# Editing a minibinder against an LCCL domain-containing protein

The binder covers a surface made of a helix, nearby strands and the loops around them, where nonpolar side chains lie among polar groups. This surface belongs to an LCCL domain-containing protein from Clonostachys, and the sequence shown may be just one domain of it.

Target sequence: MAAPATKTSQDLSGQWGLNKQLSDNPEPALQLQGIGFLTRKAIGVASISIEINQYSDTPTPPSTSTDPATFLSVSQSASGLKGTSELRVLDDEIRDHTDWLFGSLKCHSRWVNVDEIIENEWLKQDWEEGERLVRTHVKNHKNGWEAIQICGFQVINSERRYCSRTFITKGDQSATCRLVYNHVEI

Starting binder, 63 residues: MSKEEKLAKAILLYSQLKFYYPDYFGKGGGMTLEELVEAKENFDNFDDFMDYVREKYKEWKKQ

Modelled complex:
């Protein structure tokens, strides 16, 4: 289903189901990120869901700020199997994250406006006006890739959707992937 | 859930198990993907299946 008007940068919380028909094929991006053949095929077949919990709290280390920051707890599942779980603190501090899919990562996230996105023009396309976007930078030192992911809302076929646009680089190689999500009513 | 989707779920579970329990999954002497898939067929309830897997790991670790 389309995202209701109550879902905004102020409240991303909820269940979101991957819309495979509206999404790009993730294979090139996953392959560049070092994901093995069987795992990639399994991801392609599975029904992907994410659960987001957005809240405000005092930032965790390495931050020493006492001012509240936005937290996004993002949990993915694949056909009912728990997948990855990550915590994004929107204070642009680099934090370590490790999961079974992508290994050890260094990540930082913040709010951005479209004009602050400098990596390429594709990342800037089709975002709904009037909403801030979440920008996450991910670096995998072991496998040598980096990613910039922009998350927010886009209007696709006259329907409002939660989306990510991810740009992955590894040496001279690159890939892009737009993922489009349906809002799931509980 | 389709048979294809059930297999995909098992493959993803195996990938997770290899990461968290590399001494048993993905190395010689432990449970293979084929064994995990075959065992999964005997359980309708995922929690019961995971109990079985944990018991096999525990049994193996005692040796």
């Amino acid at each position: 289903m389309a995202a209701p008007a109550t879902k905004t940068s102020q409240d991303l919380s909820g269940q979101w189901g991957l819309n495979k028909q509206l999404s790009d094929n993730p294979e090139p991006a996953l392959q560049l990120q070092g994901i093995g053949f069987l795992t990639r095929k399994a991801i392609g077949v599975a029904s992907i869901s994410i659960e987001i919990n957005q809240y405000s709290d005092t930032p965790t280390p390495p931050s020493t700020s006492t001012d509240p920051a936005t937290f996004l707890s993002v949990s993915q599942s694949a056909s009912g199997l728990k997948g990855t779980s990550e915590l994004r603190v929107l204070d642009d501090e680099i934090r370590d994250h490790t999961d079974w899919l992508f290994g050890s990562l260094k990540c930082h996230s913040r709010w951005v406006n479209v004009d602050e996105i400098i990596e390429n023009e594709w990342l800037k396309q089709d975002w709904e006006e009037g909403e801030r976007l979440v920008r996450t930078h991910v670096k995998n030192h072991k496998n040598g890739w980096e990613a910039i992911q922009i998350c927010g809302f886009q209007v696709i076929n006259s329907e409002r959707r939660y989306c990510s646009r991810t740009f992955i680089t590894k040496g001279d190689q690159s890939a892009t992937c737009r993922l489009v999500y349906n809002h799931v009513e509980i | 859930m389709s048979k294809e989707e059930k297999l995909a779920k098992a493959i993803l579970l195996y990938s997770q198990l290899k990461f968290y329990y590399p001494d048993y999954f993905g190395k010689g002497g432990g449970m293979t993907l084929e064994e995990l898939v075959e065992a999964k067929e005997n359980f309708d309830n995922f929690d019961d299946f995971m109990d079985y897997v944990r018991e096999k790991y525990k049994e193996w670790k005692k040796q």

On the target, Leu38, Thr39, Ala42 and Val45 lie in the helix, Leu81, Lys82 and Thr98 in strands, and Ser47, Ser79, Asp99 and Trp100 in loops. The binder meets them mainly with its first helix.

All structures and binding effects here are computed, not measured. Each mutant is made from the running best, initially the starting binder, and compared with it.

## 1. Ser15Ala and Glu41Lys

What happens to affinity when Ser15Ala and Glu41Lys are introduced into the binder?

Prediction: Affinity rises.

In the first helix, Ser15 hydrogen-bonds to the target's Thr39 and rests against Trp100. Alanine keeps only the tryptophan contact. Position 41, in the second helix, stays clear of the target. The binder's Lys9 also loses its bond to the target's Ser79 backbone, and the binder's Phe46 leaves Leu81, so the contacts do not explain the gain. Alanine's preference for helices may help. Both edits enter the running best.

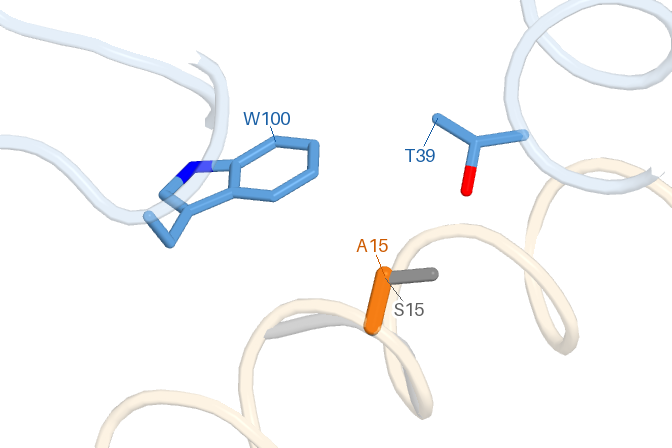
Ser15Ala beside the target's Thr39 and Trp100, with the old side chain gray, the new one orange and target residues blue. Throughout, dashed lines are the polar contacts of just the one model drawn; the description keeps to bonds found in a majority of the models.

## 2. Ile11Phe, Gln16Phe and Phe19Arg

Is a mutant with Ile11Phe, Gln16Phe and Phe19Arg likely to gain or lose affinity?

Prediction: Likely to lose a great deal.

In the running best, Ile11 touches the target's Leu38 and Ala42, Gln16 bonds to its Lys82 backbone, and Phe19 lies against Thr98, Asp99 and Trp100. The mutant cannot be placed reliably. Phenylalanine cannot supply glutamine's side-chain hydrogen bond, though any of the edits could be responsible.

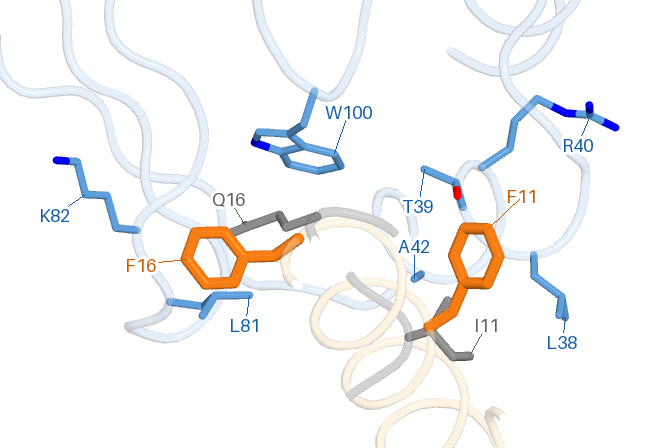
Gln16Phe and Ile11Phe overlaid on the earlier pose, with target residues including Leu38, Ala42, Lys82 and Trp100.

## 3. Ala8Leu and Lys9Gln

Is binding diminished or enhanced in the mutant with Ala8Leu and Lys9Gln?

Prediction: Greatly diminished.

Leu8 keeps alanine's contacts with the target's Ala42 and Val45, while Gln9 stays against Leu81 and gains a bond to the Ser79 backbone. However, the binder's Glu5 loses its hydrogen bonds to the target's Ser47 and Ser79. The bulkier leucine may push this end of the helix out of bonding range.

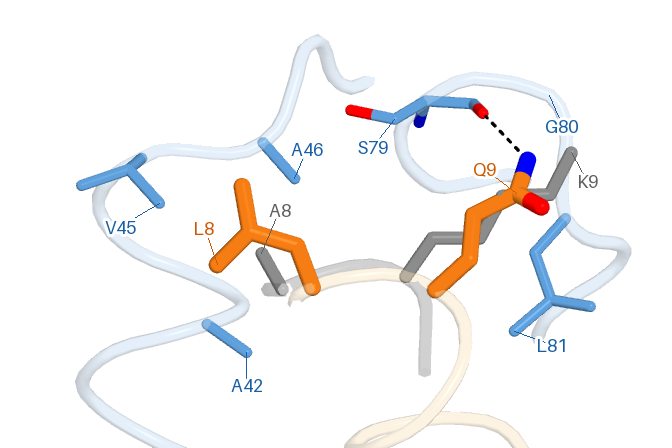
Ala8Leu and Lys9Gln near the target's Ala42, Val45, Ser79 and Leu81.

## 4. Glu5Asn and Leu12Lys

Is binding better after Glu5Asn and Leu12Lys, or not?

Prediction: It is far worse.

Glu5 bonds to the target's Ser47 and Ser79, and Leu12 nestles against its Ala42 and Trp100. No dependable arrangement emerges for the mutant. Asparagine is shorter and uncharged, and lysine brings a charge to a nonpolar spot, so either could be costly.

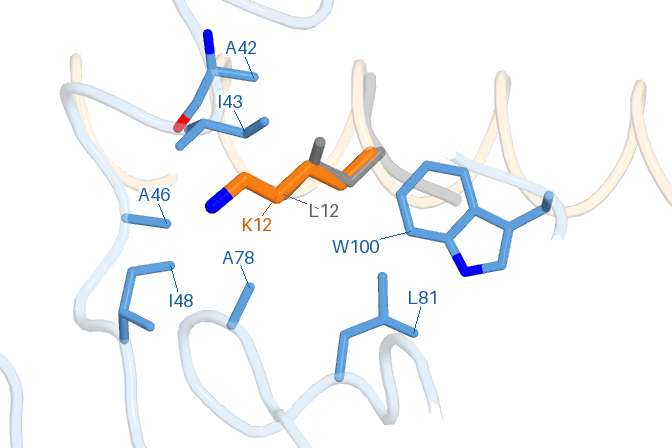
Leu12Lys overlaid on the earlier pose, among target residues including Ala42, Ile43, Leu81 and Trp100.

## 5. Ala8Gly, Leu12Tyr and Phe19Leu

What happens to affinity with Ala8Gly, Leu12Tyr and Phe19Leu?

Prediction: Affinity falls steeply.

The mutant's position on the target is uncertain. Glycine removes the methyl group that meets the target's Ala42 and Val45, and it tends to weaken helices. Tyrosine may be too large for position 12, and leucine lacks the ring that lay against Trp100.

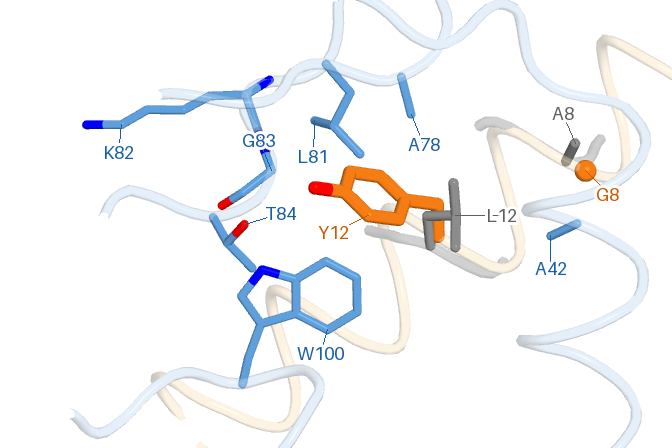
Leu12Tyr and Ala8Gly overlaid on the earlier pose, near the target's Ala42, Leu81 and Trp100.

## 6. Gln16Ile and Tyr20Met

Are Gln16Ile and Tyr20Met likely to raise or lower affinity?

Prediction: Likely to lower it sharply.

Ile16 touches the target's Leu81 and Trp100 but gives up glutamine's bond to the Lys82 backbone. Met20 loses tyrosine's contact with Trp100. The binder's Lys9 and Phe46 recover their starting contacts, which apparently cannot make up for the missing hydrogen bond and ring.

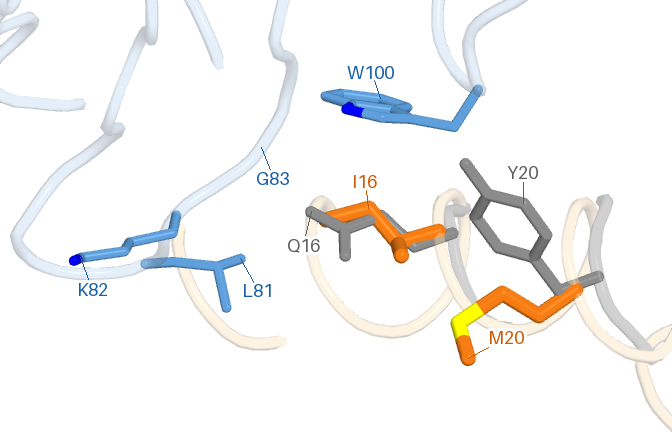
Gln16Ile and Tyr20Met beside the target's Leu81, Lys82 and Trp100.

## 7. Glu4Met, Glu5Ser and Phe19Ile

Is binding diminished in the mutant with Glu4Met, Glu5Ser and Phe19Ile?

Prediction: Yes, severely.

Glu4 only grazes the target's Val45, so the other edits are the likelier causes. Serine may be too short to reproduce Glu5's bonds to Ser47 and Ser79, and isoleucine removes a flat ring from beside Trp100. The mutant's modelled placement is too doubtful to confirm this.

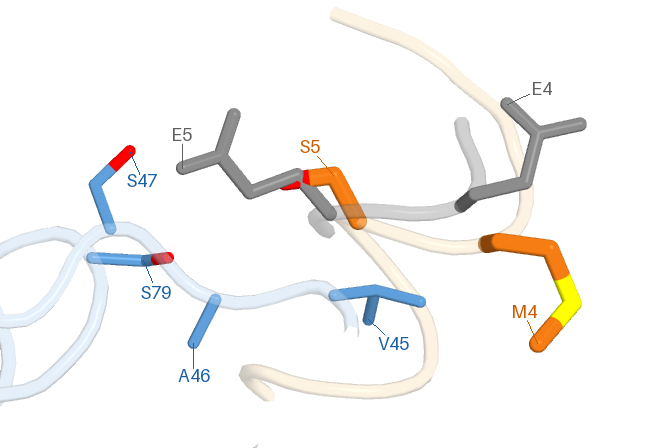
Glu5Ser and Glu4Met with the target's Val45, Ser47 and Ser79.

## 8. Ala10Leu, Gln16Lys and Phe19Tyr

Is binding better after Ala10Leu, Gln16Lys and Phe19Tyr, or not?

Prediction: Better, yes.

Like glutamine, Lys16 bonds to the target's Lys82 backbone and lies against Trp100. Its long chain and charged tip plausibly suit a nonpolar ring near a backbone carbonyl. Tyr19 keeps phenylalanine's contacts with Asp99 and Trp100, though not Thr98. Position 10 has no lasting target contact before or after, while the binder's Lys9 regains its bond to the target's Ser79 backbone. No edit can be credited alone, and all three join the running best.

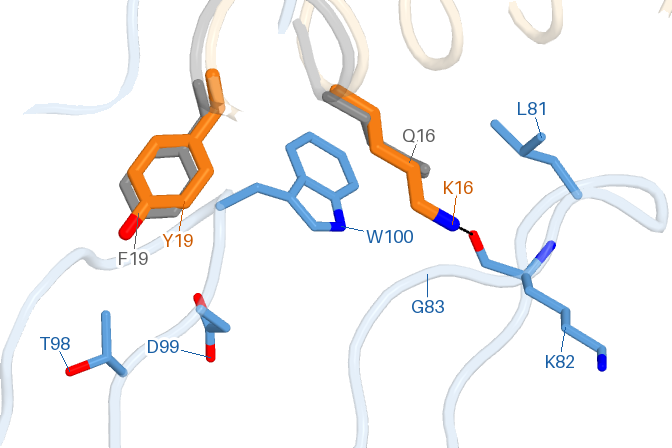
Phe19Tyr and Gln16Lys beside the target's Lys82, Thr98, Asp99 and Trp100.

## 9. Ala8Tyr, Tyr19Met and Tyr20Trp

What happens to affinity when Ala8Tyr, Tyr19Met and Tyr20Trp are introduced?

Prediction: Affinity drops a long way.

No trustworthy complex is found. Tyrosine may not fit where Ala8 sits against the target's Ala42 and Val45. Both binder tyrosines touching the target's Trp100 also change, one losing its ring and the other growing larger.

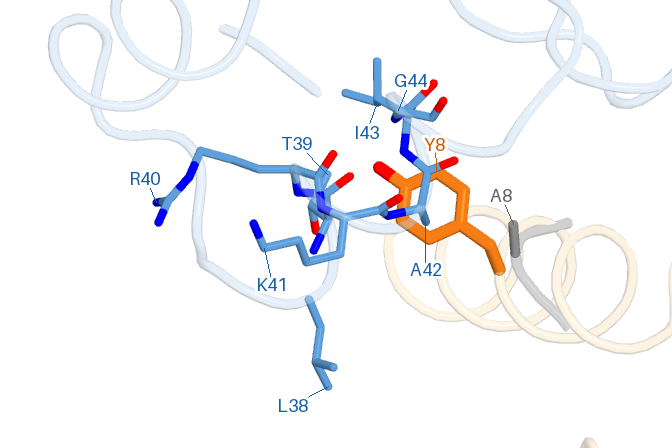
Ala8Tyr overlaid on the earlier pose, near target residues including Leu38, Lys41 and Ala42.

## 10. Ala8Ile, Leu12Phe and Tyr19Ala

Is a mutant with Ala8Ile, Leu12Phe and Tyr19Ala likely to gain or lose affinity?

Prediction: Likely to lose heavily.

Phe12 keeps leucine's contacts with the target's Thr39, Ala42 and Trp100 and adds Ile43, Ala46, Ala78 and Leu81. Yet the binder shifts, and its Glu5 loses the bonds to Ser47 and Ser79. Ile8 no longer meets Ala42, and Ala19 no longer reaches Asp99. Extra local contact seems a poor trade for displacing the helix.

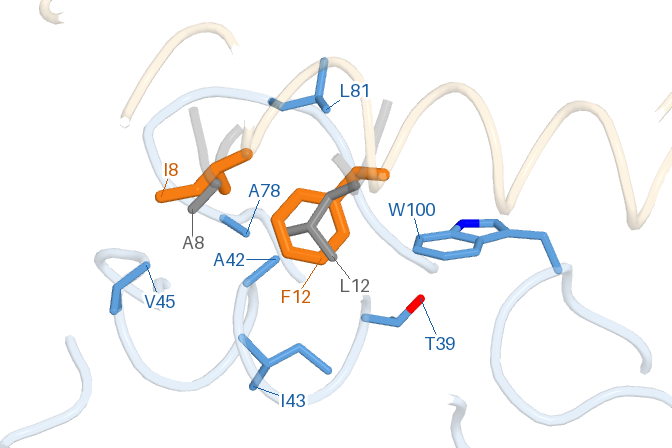
Leu12Phe and Ala8Ile among target residues including Ala42, Val45, Leu81 and Trp100.

## 11. Glu5Gln and Lys9Asp

Do Glu5Gln and Lys9Asp diminish binding or enhance it?

Prediction: They diminish it greatly.

Gln5 touches the target's Val45 instead of bonding to Ser47 and Ser79, suggesting that glutamate's carboxylate matters as well as its length. Asp9 bonds to Ser79 but loses lysine's backbone bond there and its contact with Leu81. A new contact between the binder's Met1 and Ser79 does not compensate.

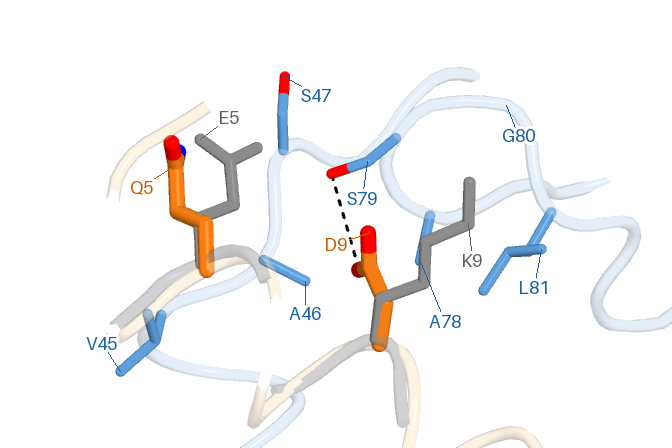
Lys9Asp and Glu5Gln near the target's Val45, Ser47, Ser79 and Leu81.

## 12. Lys16Phe, Tyr19His and Tyr20Glu

Is binding better after Lys16Phe, Tyr19His and Tyr20Glu, or not?

Prediction: No, it is much worse.

Phe16 stays against the target's Trp100 but loses the Lys82 backbone bond. His19 keeps Trp100 and loses Asp99, while Glu20 only brushes the tryptophan. Thinner cover around that ring and the missing bond probably share the blame.

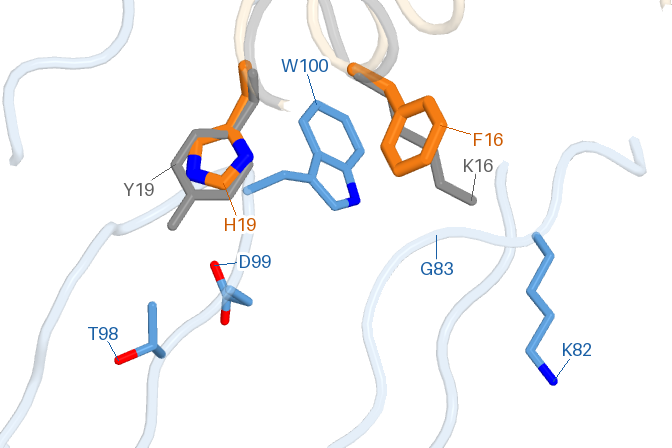
Tyr19His and Lys16Phe beside the target's Lys82, Asp99 and Trp100.

## 13. Gly30Pro, Glu35Asp and Lys40Arg

What happens to affinity with Gly30Pro, Glu35Asp and Lys40Arg?

Prediction: Affinity holds about steady.

Position 30 lies in a binder loop, and positions 35 and 40 in the second helix. None engages the target before or after, and both helix edits preserve charge, which probably explains the small effect. The edits are not kept.

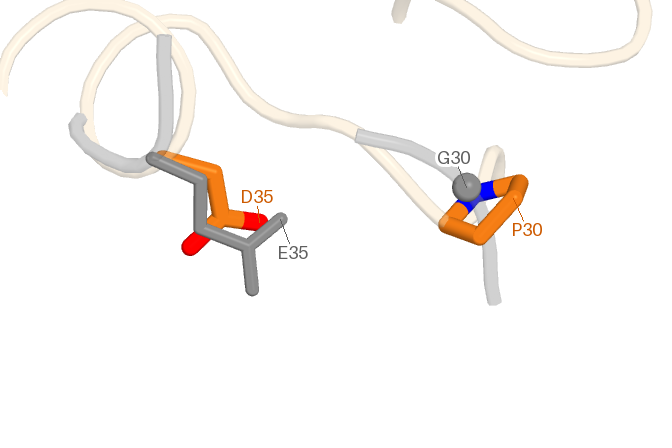
Gly30Pro and Glu35Asp, with no target residue near enough to draw.

## 14. Glu4Asp, Ala8Lys and Leu12Phe

Are Glu4Asp, Ala8Lys and Leu12Phe likely to raise or lower affinity?

Prediction: Likely to lower it drastically.

The mutant has no well-defined binding position. Glu4 has little contact to lose, but Ala8 and Leu12 both sit against the target's Ala42. A long, charged lysine and a bulky phenylalanine may crowd that nonpolar face.

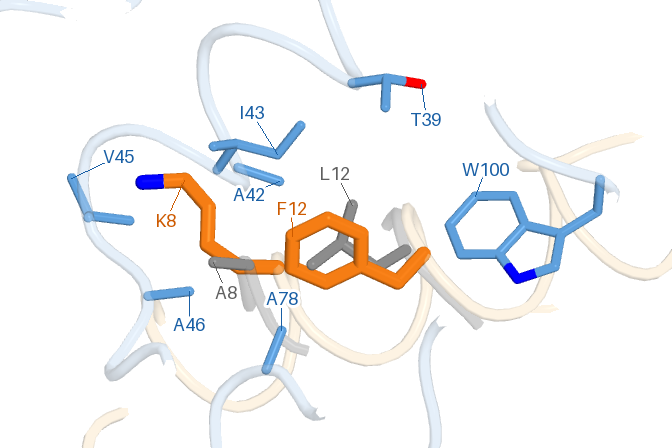
Leu12Phe and Ala8Lys with target residues including Thr39, Ala42, Val45 and Trp100.

## 15. Glu5Gln, Leu12Ala and Leu13Phe

Is binding diminished in the mutant with Glu5Gln, Leu12Ala and Leu13Phe?

Prediction: Yes, by a wide margin.

Gln5 bonds to the target's Val45 backbone in place of Ser47 and Ser79. Ala12 loses Thr39 and Ala42 and only skims Leu81 and Trp100, probably leaving a gap. Phe13 keeps leucine's contact with Leu81, while the binder's Ala8 slips off Val45.

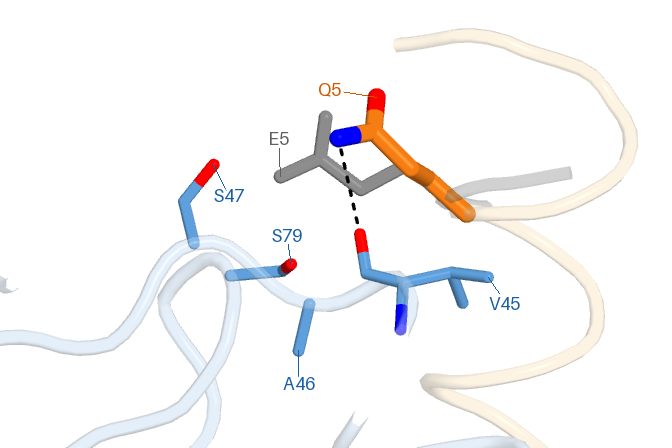
Glu5Gln near the target's Val45, Ala46, Ser47 and Ser79.

## 16. Ala8Asp and Tyr19Met

Is binding better after Ala8Asp and Tyr19Met, or not?

Prediction: It is far worse.

How this mutant would sit is unclear. Aspartate would put a charge against the target's nonpolar Ala42 and Val45, and methionine replaces the ring beside Asp99 and Trp100 with a flexible chain. Their effects cannot be separated.

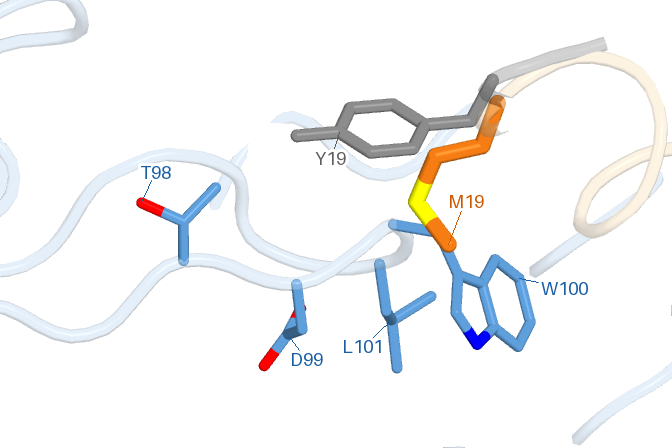
Tyr19Met overlaid on the earlier pose, beside the target's Thr98, Asp99 and Trp100.

## 17. Lys27Glu and Gly29Ser

What happens to affinity when Lys27Glu and Gly29Ser are introduced?

Prediction: Affinity stays about the same.

Both positions lie in a binder loop and make no persistent target contact in either version, presumably why even a charge reversal matters little. The running best is unchanged.

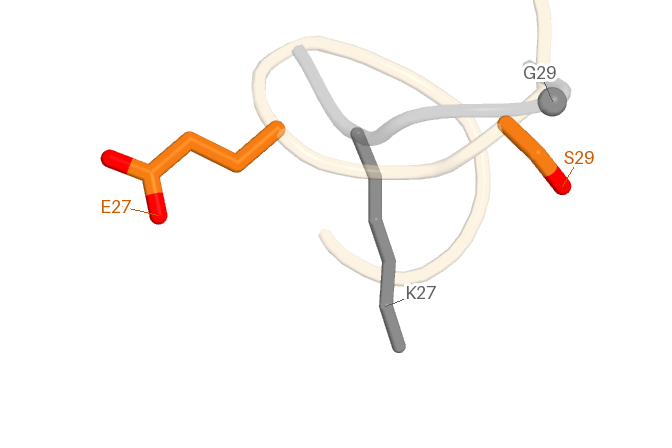
Lys27Glu and Gly29Ser, with no target residue close enough to show.

## What the predictions favor

The best design overall is mutant 8, carrying Ser15Ala, Glu41Lys, Ala10Leu, Gln16Lys and Phe19Tyr. It is predicted to bind far better than the starting binder, with a confidently modelled interface.

Final binder: MSKEEKLAKLILLYAKLKYYYPDYFGKGGGMTLEELVEAKKNFDNFDDFMDYVREKYKEWKKQ

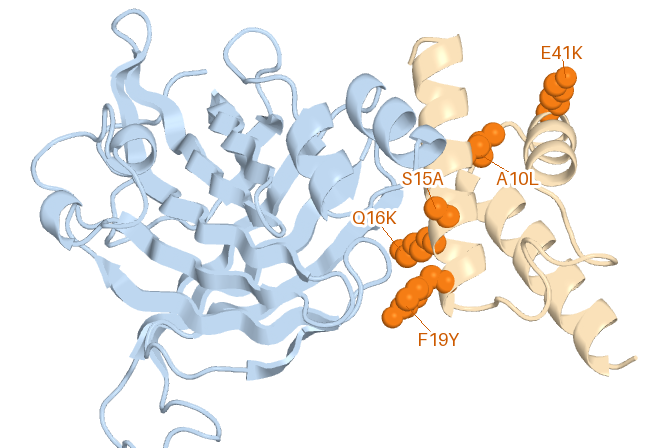
The final complex, with the target pale blue, the binder pale orange and side chains that differ from the start as orange spheres.

The binder's first helix carries the interface. Because edits always came in groups, the preferences at individual positions are inferences.

At one end, the predictions favor glutamate at position 5, bonding to the target's Ser47 and Ser79. Lysine at 9 reaches the Ser79 backbone and, with Leu13, covers the target's Leu81.

In the middle, they favor closely fitting nonpolar side chains: alanine at 8 against the target's Ala42 and Val45, isoleucine at 11 against Leu38 and Ala42, and leucine at 12 between Thr39, Ala42 and Trp100.

Around the target's Trp100, they favor alanine at 15, tyrosines at 19 and 20, and a long hydrogen-bond donor at 16 to reach the Lys82 backbone. The best design has lysine there, though glutamine also makes the bond, and phenylalanine also fits at 19.

The predictions argue against replacing Glu5, changing size or adding charge at 8 and 12, putting a purely nonpolar side chain at 16, and stripping the rings from 19 and 20.